# A nanobody against an ankyrin repeat protein from Nitrospira

Let us begin with the surface that the binder covers. It belongs to an ankyrin repeat protein from unclassified Nitrospira, and it is mostly helical, a mixture of hydrophobic and charged side chains with a small contribution from loops.

Here is the target, which may be one domain of the full protein: MAGDTTGARQSVSGIANRSYLREAWQTILFVAAGHRDVQGVKDTIVSCPDQSLLRCHAYRDIPLDFLKDGNLAGAVEIAQTMGDCGGLPLLLIVVYLMDKGDLVRARETLPHIADDGIRTFILNMMDERQEKDRDRPDTSHP

And here is the starting nanobody: DVQLQESGGGLVQAGGSLRLSCAASGSILSFWFLGWWRQAPGKEREFVARILGKDDTKLADSVKGRFTISIDSAENTLALQMNRLKPEDTAVYYCFAINGRLYWGQGTQVTVSS

A model of the two together, with the target as the first chain:
């Protein structure tokens, strides 16, 4: 037996290491979220060497969990740290605030959403009168 | 890119029902915020219903109790079941879906006659 540890290590590392790393990073993230540790969640996201390991869709609800516990500032900070995923959690935060009738905080949070079309869409949902005649035909994507 | 296609519109008598469907060119489950708006002749668009995530639904007050919104994973569609239709429900109905970007369908006409 040639003791070719290089081949065995590469084989194990290529398959097991990625699955193991994903489980480890997700576990760290969920433990921090469970303790409602805003900084711990942010540090985990930033420290992860490969954002695909966190599976953006698997943890996108974490900011909303903090919001439901009354921590809007923490929810927004985490959502912003999530990079490309953060745009969607930010939208979920704004819609949740609207559903609760907290239009003041919804309007304060809306500028964090970078996409102008989405911001206009949400403003139209909030403002039934559209007092400045800002209803545009191009709010839809043909 | 993603395209949304509505179907199921048509002419129906007051008190009747229609079921609208919105098909996406990709997986409907890839969207996080889906719903329906409508526009009656000479009026601004108005919100009808939306579903957020898996099952967080909300309907406009004017349609609560009459309309139901759902995702049909097997058909890969967003559905709007419209019961007890009234002439004031007459409009072009648009589906929308959000997944980092906002997408609209082309609209389907619903006409409710007395």
């Amino acid at each position: 037996m040639a003791g070719d540890t290089t081949g065995a290590r590469q084989s194990v590392s290529g398959i097991a290491n990625r699955s193991y790393l994903r489980e480890a990073w997700q576990t760290i993230l969920f433990v921090a979220a469970g303790h409602r540790d805003v900084q711990g969640v942010k540090d985990t996201i930033v420290s992860c060497p490969d954002q695909s390991l966190l599976r953006c869709h698997a943890y996108r609800d974490i900011p909303l969990d903090f919001l439901k516990d009354g921590n809007l500032a923490g929810a927004v900070e985490i959502a912003q740290t999530m990079g490309d995923c953060g745009g969607l959690p930010l939208l979920l935060i704004v819609v949740y605030l609207m559903d609760k009738g907290d239009l003041v905080r919804a309007r304060e949070t809306l500028p964090h959403i970078a996409d102008d079309g989405i911001r206009t869409f949400i403003l139209n949902m909030m403002d039934e009168r559209q007092e400045k005649d800002r209803d545009r035909p191009d709010t839809s994507h043909p | 890119d993603v395209q949304l296609q509505e179907s199921g519109g048509g002419l129906v008598q007051a008190g009747g029902s229609l079921r609208l469907s919105c098909a996406a060119s990709g997986s409907i489950l890839s969207f996080w915020f889906l719903g329906w708006w409508r526009q009656a002749p000479g009026k601004e668009r108005e919100f009808v219903a939306r579903i957020l995530g898996k099952d967080d639904t909300k309907l406009a007050d004017s349609v609560k109790g009459r309309f139901t919104i759902s995702i049909d994973s097997a058909e890969n569609t967003l559905a709007l079941q419209m019961n007890r239709l009234k002439p004031e429900d007459t409009a072009v109905y648009y589906c929308f879906a959000i997944n980092g970007r906002l997408y609209w369908g082309q609209g389907t006409q619903v006409t409710v006659s007395s």

Residues are numbered sequentially along each chain, without an antibody numbering scheme. Nothing here is measured: every structure and every outcome is computed. At each step a script edits the best design so far, which we call the parent. At the outset, the calculation cannot place the nanobody reliably on the target.

Step 1. We start with L102->I in the binder's CDR3, and the variant ranks lower. The edit moves a side-chain branch closer to the backbone, but neither design has a dependable pose, so contacts cannot tell us why it loses.

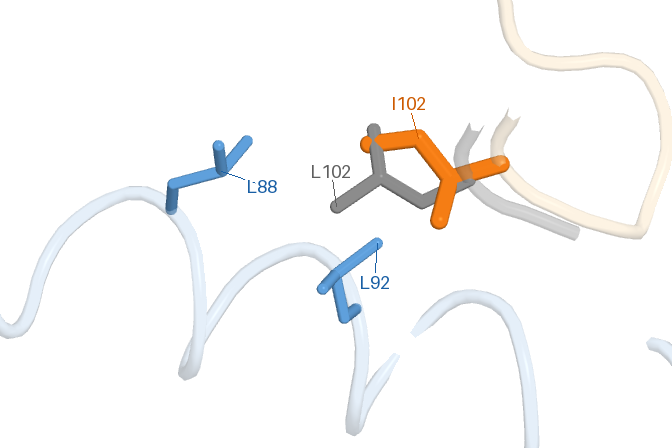
L102->I near target L88 and L92, with the old binder laid onto the new pose, the old side chain in gray, the new one in orange and target residues in blue. Only one of the repeated predictions is pictured each time, with dashes for its possible hydrogen bonds; only those that persist from model to model count as bonds in the text.

Step 2. The edit R50->G, in CDR2, is disfavored by the calculation. A long, positively charged side chain disappears, though with both placements uncertain we cannot name a partner that it leaves behind.

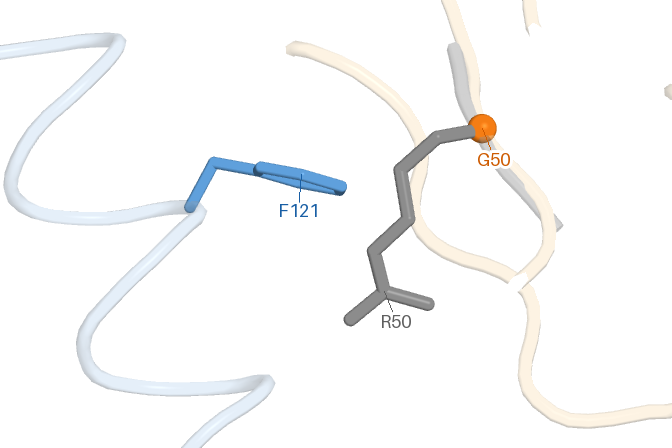
R50->G and target F121, with the old binder laid onto the new pose.

Step 3. At the same position comes R50->S, and the predicted effect is negative. There is still no trustworthy pose. Two small replacements have now lost to arginine, which suggests that its length or charge matters.

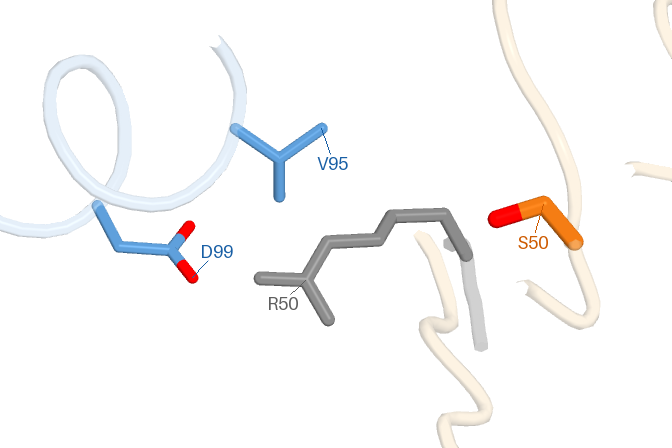
R50->S, shown with target V95 and D99.

Step 4. With K58->S, also in CDR2, the ranking is essentially unchanged. Neither version settles on the target, so we have no contacts to compare, and the starting design remains the parent.

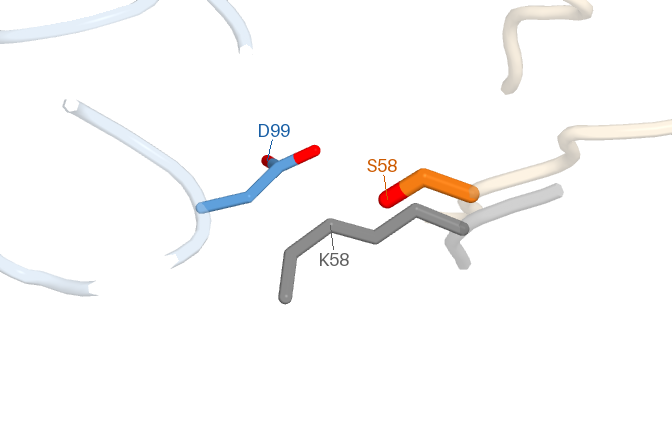
K58->S, shown with target D99.

Step 5. Next is K54->N in CDR2, and predicted affinity increases. The nanobody now takes up a definite pose, yet N54 makes no consistent contact with the target. Removing a positive charge or changing the loop's preferred shape may help, but the contacts do not explain the gain. This variant becomes the parent.

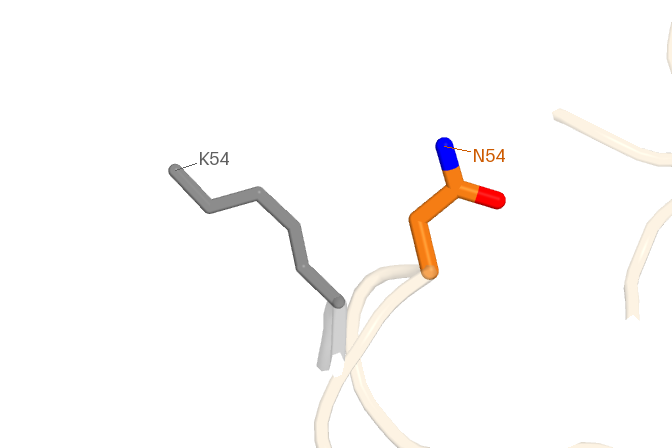
K54->N, with no target residue close enough to be drawn.

Step 6. One position earlier, G53->K ranks far lower. The parent's glycine has no regular partner on the target, and with lysine the pose becomes uncertain again. Target R60 lies nearby, so a long, positive side chain may bring both crowding and repulsion.

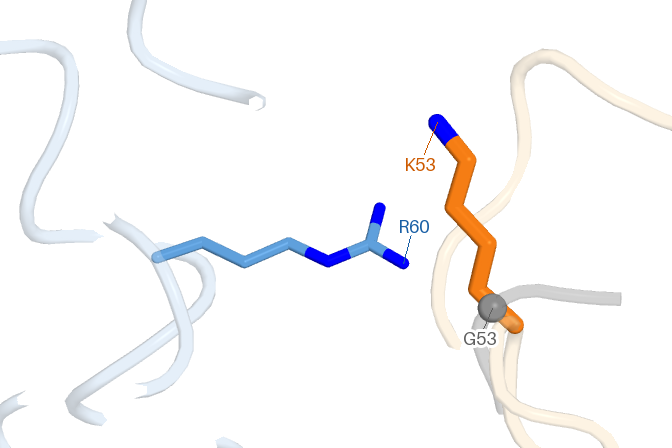
G53->K, shown with target R60.

Step 7. Staying in CDR2, we take L52->V, and predicted affinity decreases. The leucine only grazes target L92, but the valine version has no reliable placement. Valine is shorter and branches nearer the backbone, so it may fail to reach this hydrophobic patch.

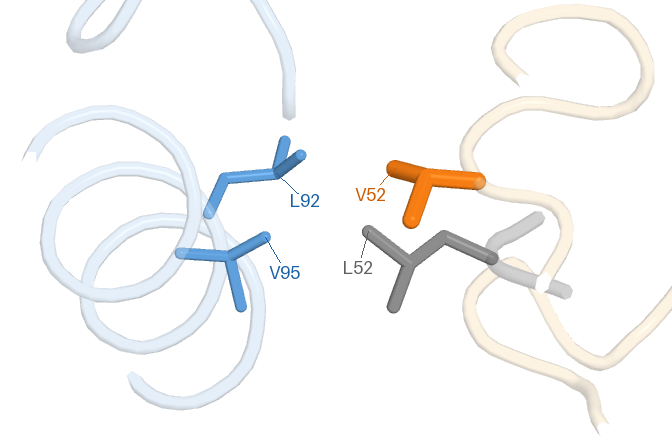
L52->V, shown with target L92 and V95.

Step 8. In CDR3, R101->N is strongly disfavored. The arginine brushes target D115 and I118, and with asparagine the pose is no longer well defined. Attraction to the negative D115 could contribute, although such light contacts hardly account for so large a loss.

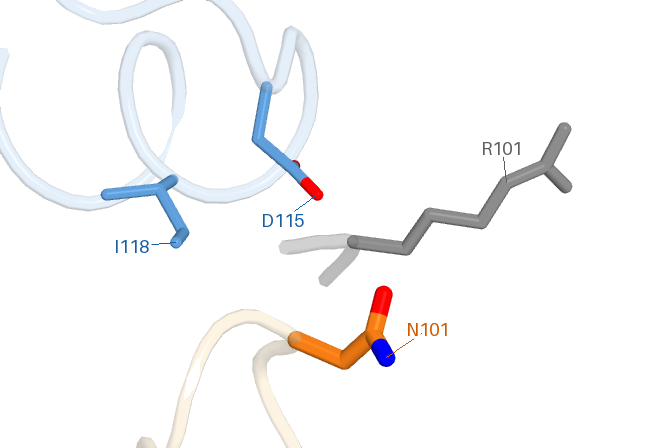
R101->N, shown with target D115 and I118.

Step 9. The edit R50->G returns, now on the parent carrying N54, and the predicted effect is strongly negative. This time we can see what the arginine does: it forms a salt bridge with target D99. Glycine cannot supply that, and the variant finds no settled pose. The charge pair is a plausible reason why every replacement of R50 so far has lost.

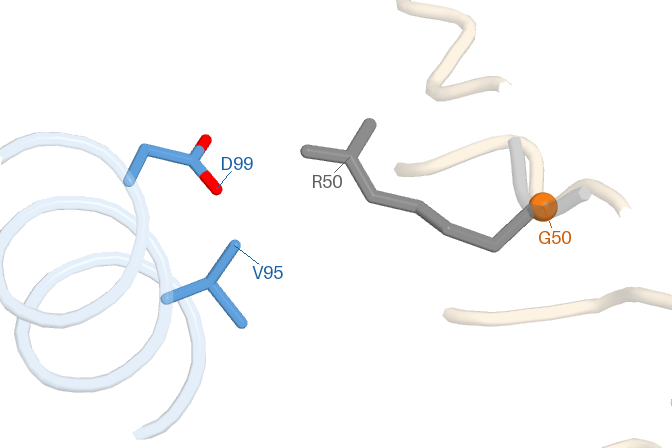
R50->G with target V95 and D99, the variant laid onto the earlier design's pose.

Step 10. We move to CDR1 for F33->Y, which ranks far below the parent. Phenylalanine rests against target L91 and F121, whereas the tyrosine variant cannot be placed with any certainty. The only addition is a hydroxyl, so this hydrophobic spot probably lacks either room or a hydrogen-bond partner for it.

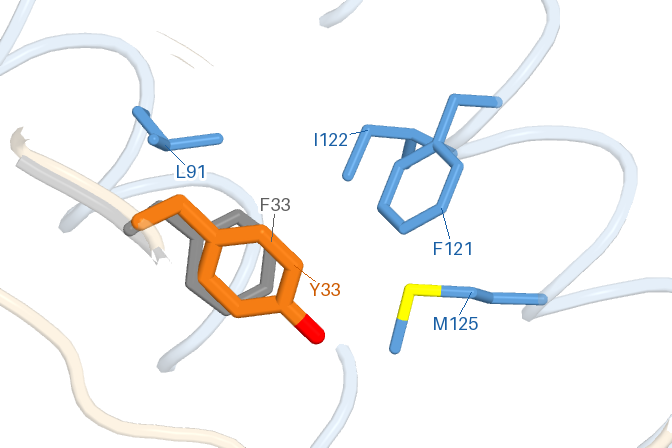
F33->Y with target L91, F121, I122 and M125, the variant laid onto the earlier design's pose.

Step 11. Now L102->I is tried on the current parent, and the calculation disfavors it. The leucine lies against target G117 and F121; with isoleucine, the pose is in doubt. Because the two side chains match in size and are both hydrophobic, shape is the likely issue.

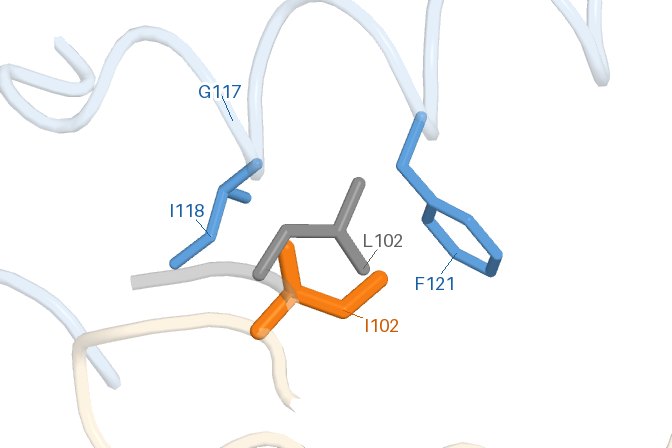
L102->I, shown with target G117, I118 and F121.

Step 12. With I98->T in CDR3, predicted affinity decreases sharply. Isoleucine nestles against target I118 and F121, and the threonine variant has no dependable pose. A smaller, polar side chain presumably covers these nonpolar residues poorly. The parent still carries only K54->N.

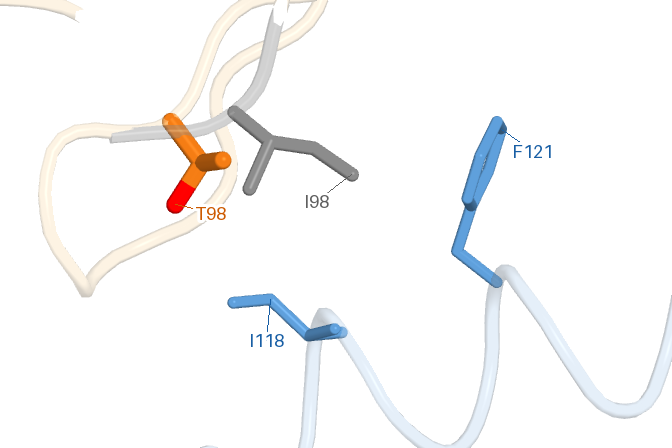
I98->T, shown with target I118 and F121.

Step 13. Two CDR1 edits arrive together, L29->D and F33->M, and the pair ranks higher. Position 29 has no consistent target contact before or after. M33 keeps the contact with target L91 but gives up F121. Elsewhere, binder W32 gains packing against L91, and binder K58 loses its salt bridge to target D99. Flexible, nonpolar methionine may fit where tyrosine does not, but we cannot credit either edit alone. Both pass into the new parent.

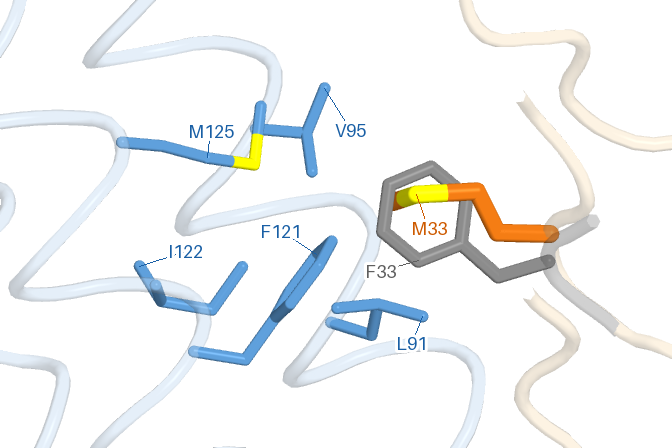
F33->M, shown with target L91, V95, F121, I122 and M125.

Step 14. Back in CDR2, G53->A is strongly favored by the calculation. Where glycine has no lasting contact, alanine touches target L88 and makes a backbone hydrogen bond to target R60. Compare that with lysine at this position. A methyl group seems small enough to fit, adds no charge, and may steady the loop for the hydrogen bond. We carry A53 forward.

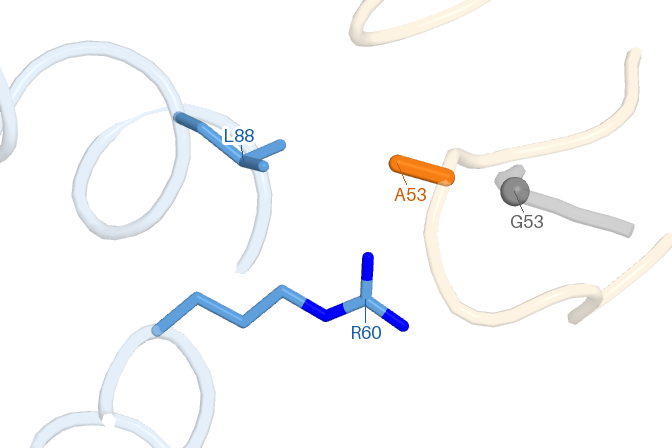
G53->A, shown with target R60 and L88.

Step 15. For F96->V in CDR3, the predicted effect is positive. Both side chains contact target F121, so the changes in contact lie elsewhere. Binder M33 shifts from target L91 to F121, while binder F47 loses its packing with target M125 and its backbone hydrogen bond to target E128. The smaller valine may let its neighbors settle around F121, though the contacts alone do not show why the trade pays. V96 joins the parent.

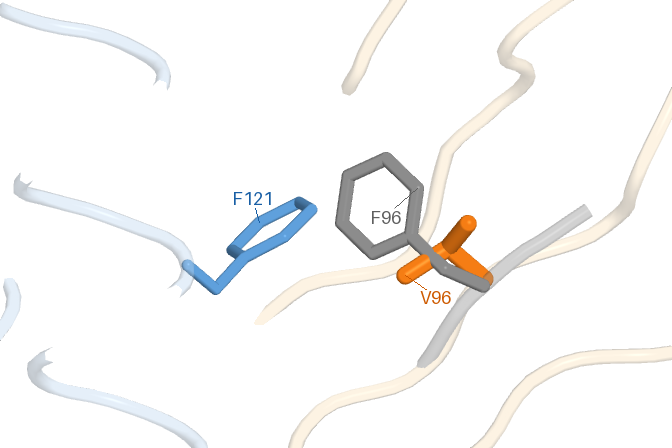
F96->V, shown with target F121.

Step 16. Here D56->M in CDR2 is combined with L102->Y in CDR3, and the variant ranks far lower. D56 sits close to the like charge of target D99, which methionine merely skims. Tyrosine keeps the leucine's contacts with target G117 and F121 and adds I118. Less repulsion and more packing sound helpful, so these contacts do not explain the result. The ring may be too bulky, or D56 may support its loop, but the two effects cannot be separated. Neither edit is kept.

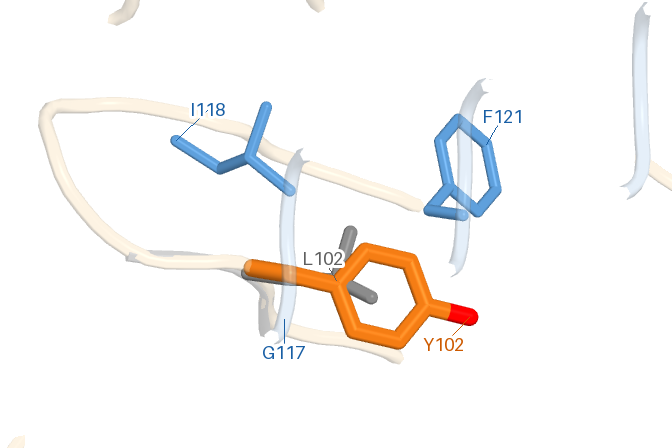
L102->Y, shown with target G117, I118 and F121.

The best design overall is therefore the one from step 15, carrying L29->D, F33->M, G53->A, K54->N and F96->V. It ranks far higher than the start, and its predicted interface is well defined.

Here is its sequence: DVQLQESGGGLVQAGGSLRLSCAASGSIDSFWMLGWWRQAPGKEREFVARILANDDTKLADSVKGRFTISIDSAENTLALQMNRLKPEDTAVYYCVAINGRLYWGQGTQVTVSS

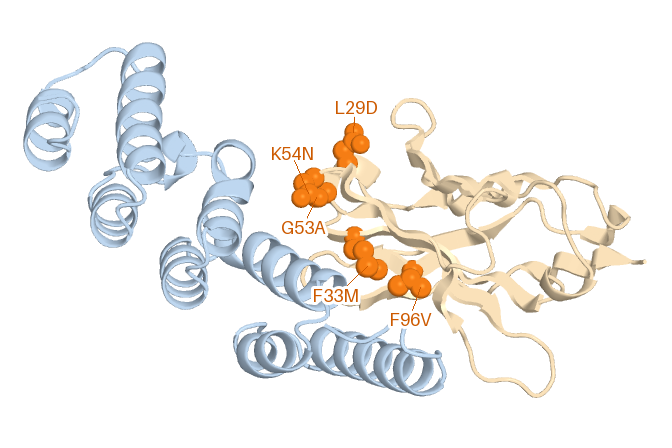
The whole final complex, with the target in pale blue, the binder in pale orange and the side chains that differ from the start as orange spheres.

So what does this target want from a binder? The predictions favor a hydrophobic cluster around target F121, supplied by binder M33, W37, V96, I98, L102 and W104. Within it, they prefer isoleucine to threonine at 98, leucine to isoleucine at 102, and valine to phenylalanine at 96. Position 33 appears to need a nonpolar side chain, although methionine is only tested alongside D29.

A second patch, made of target G87, L88, L91, L92 and V95, is covered by binder W32, L52, A53 and N54, the last of which reaches L92 in the final model. Here the predictions favor leucine at 52, asparagine over lysine at 54, and a small alanine at 53 with its backbone bonded to target R60.

Among the binder's charges, they favor arginine at 50, paired with target D99, and arginine at 101. Binder K58 also pairs with D99 in the final model, though its early replacement makes little difference, and the salt bridge from binder D61 to target R136 is untested.

Finally, the predictions argue against adding hydroxyl groups to the hydrophobic cluster, placing a long positive side chain at 53, or shortening binder R50, L52 or R101. They appear to reward side chains that fit the local shape and chemistry, and an extra contact is no guarantee of higher predicted affinity.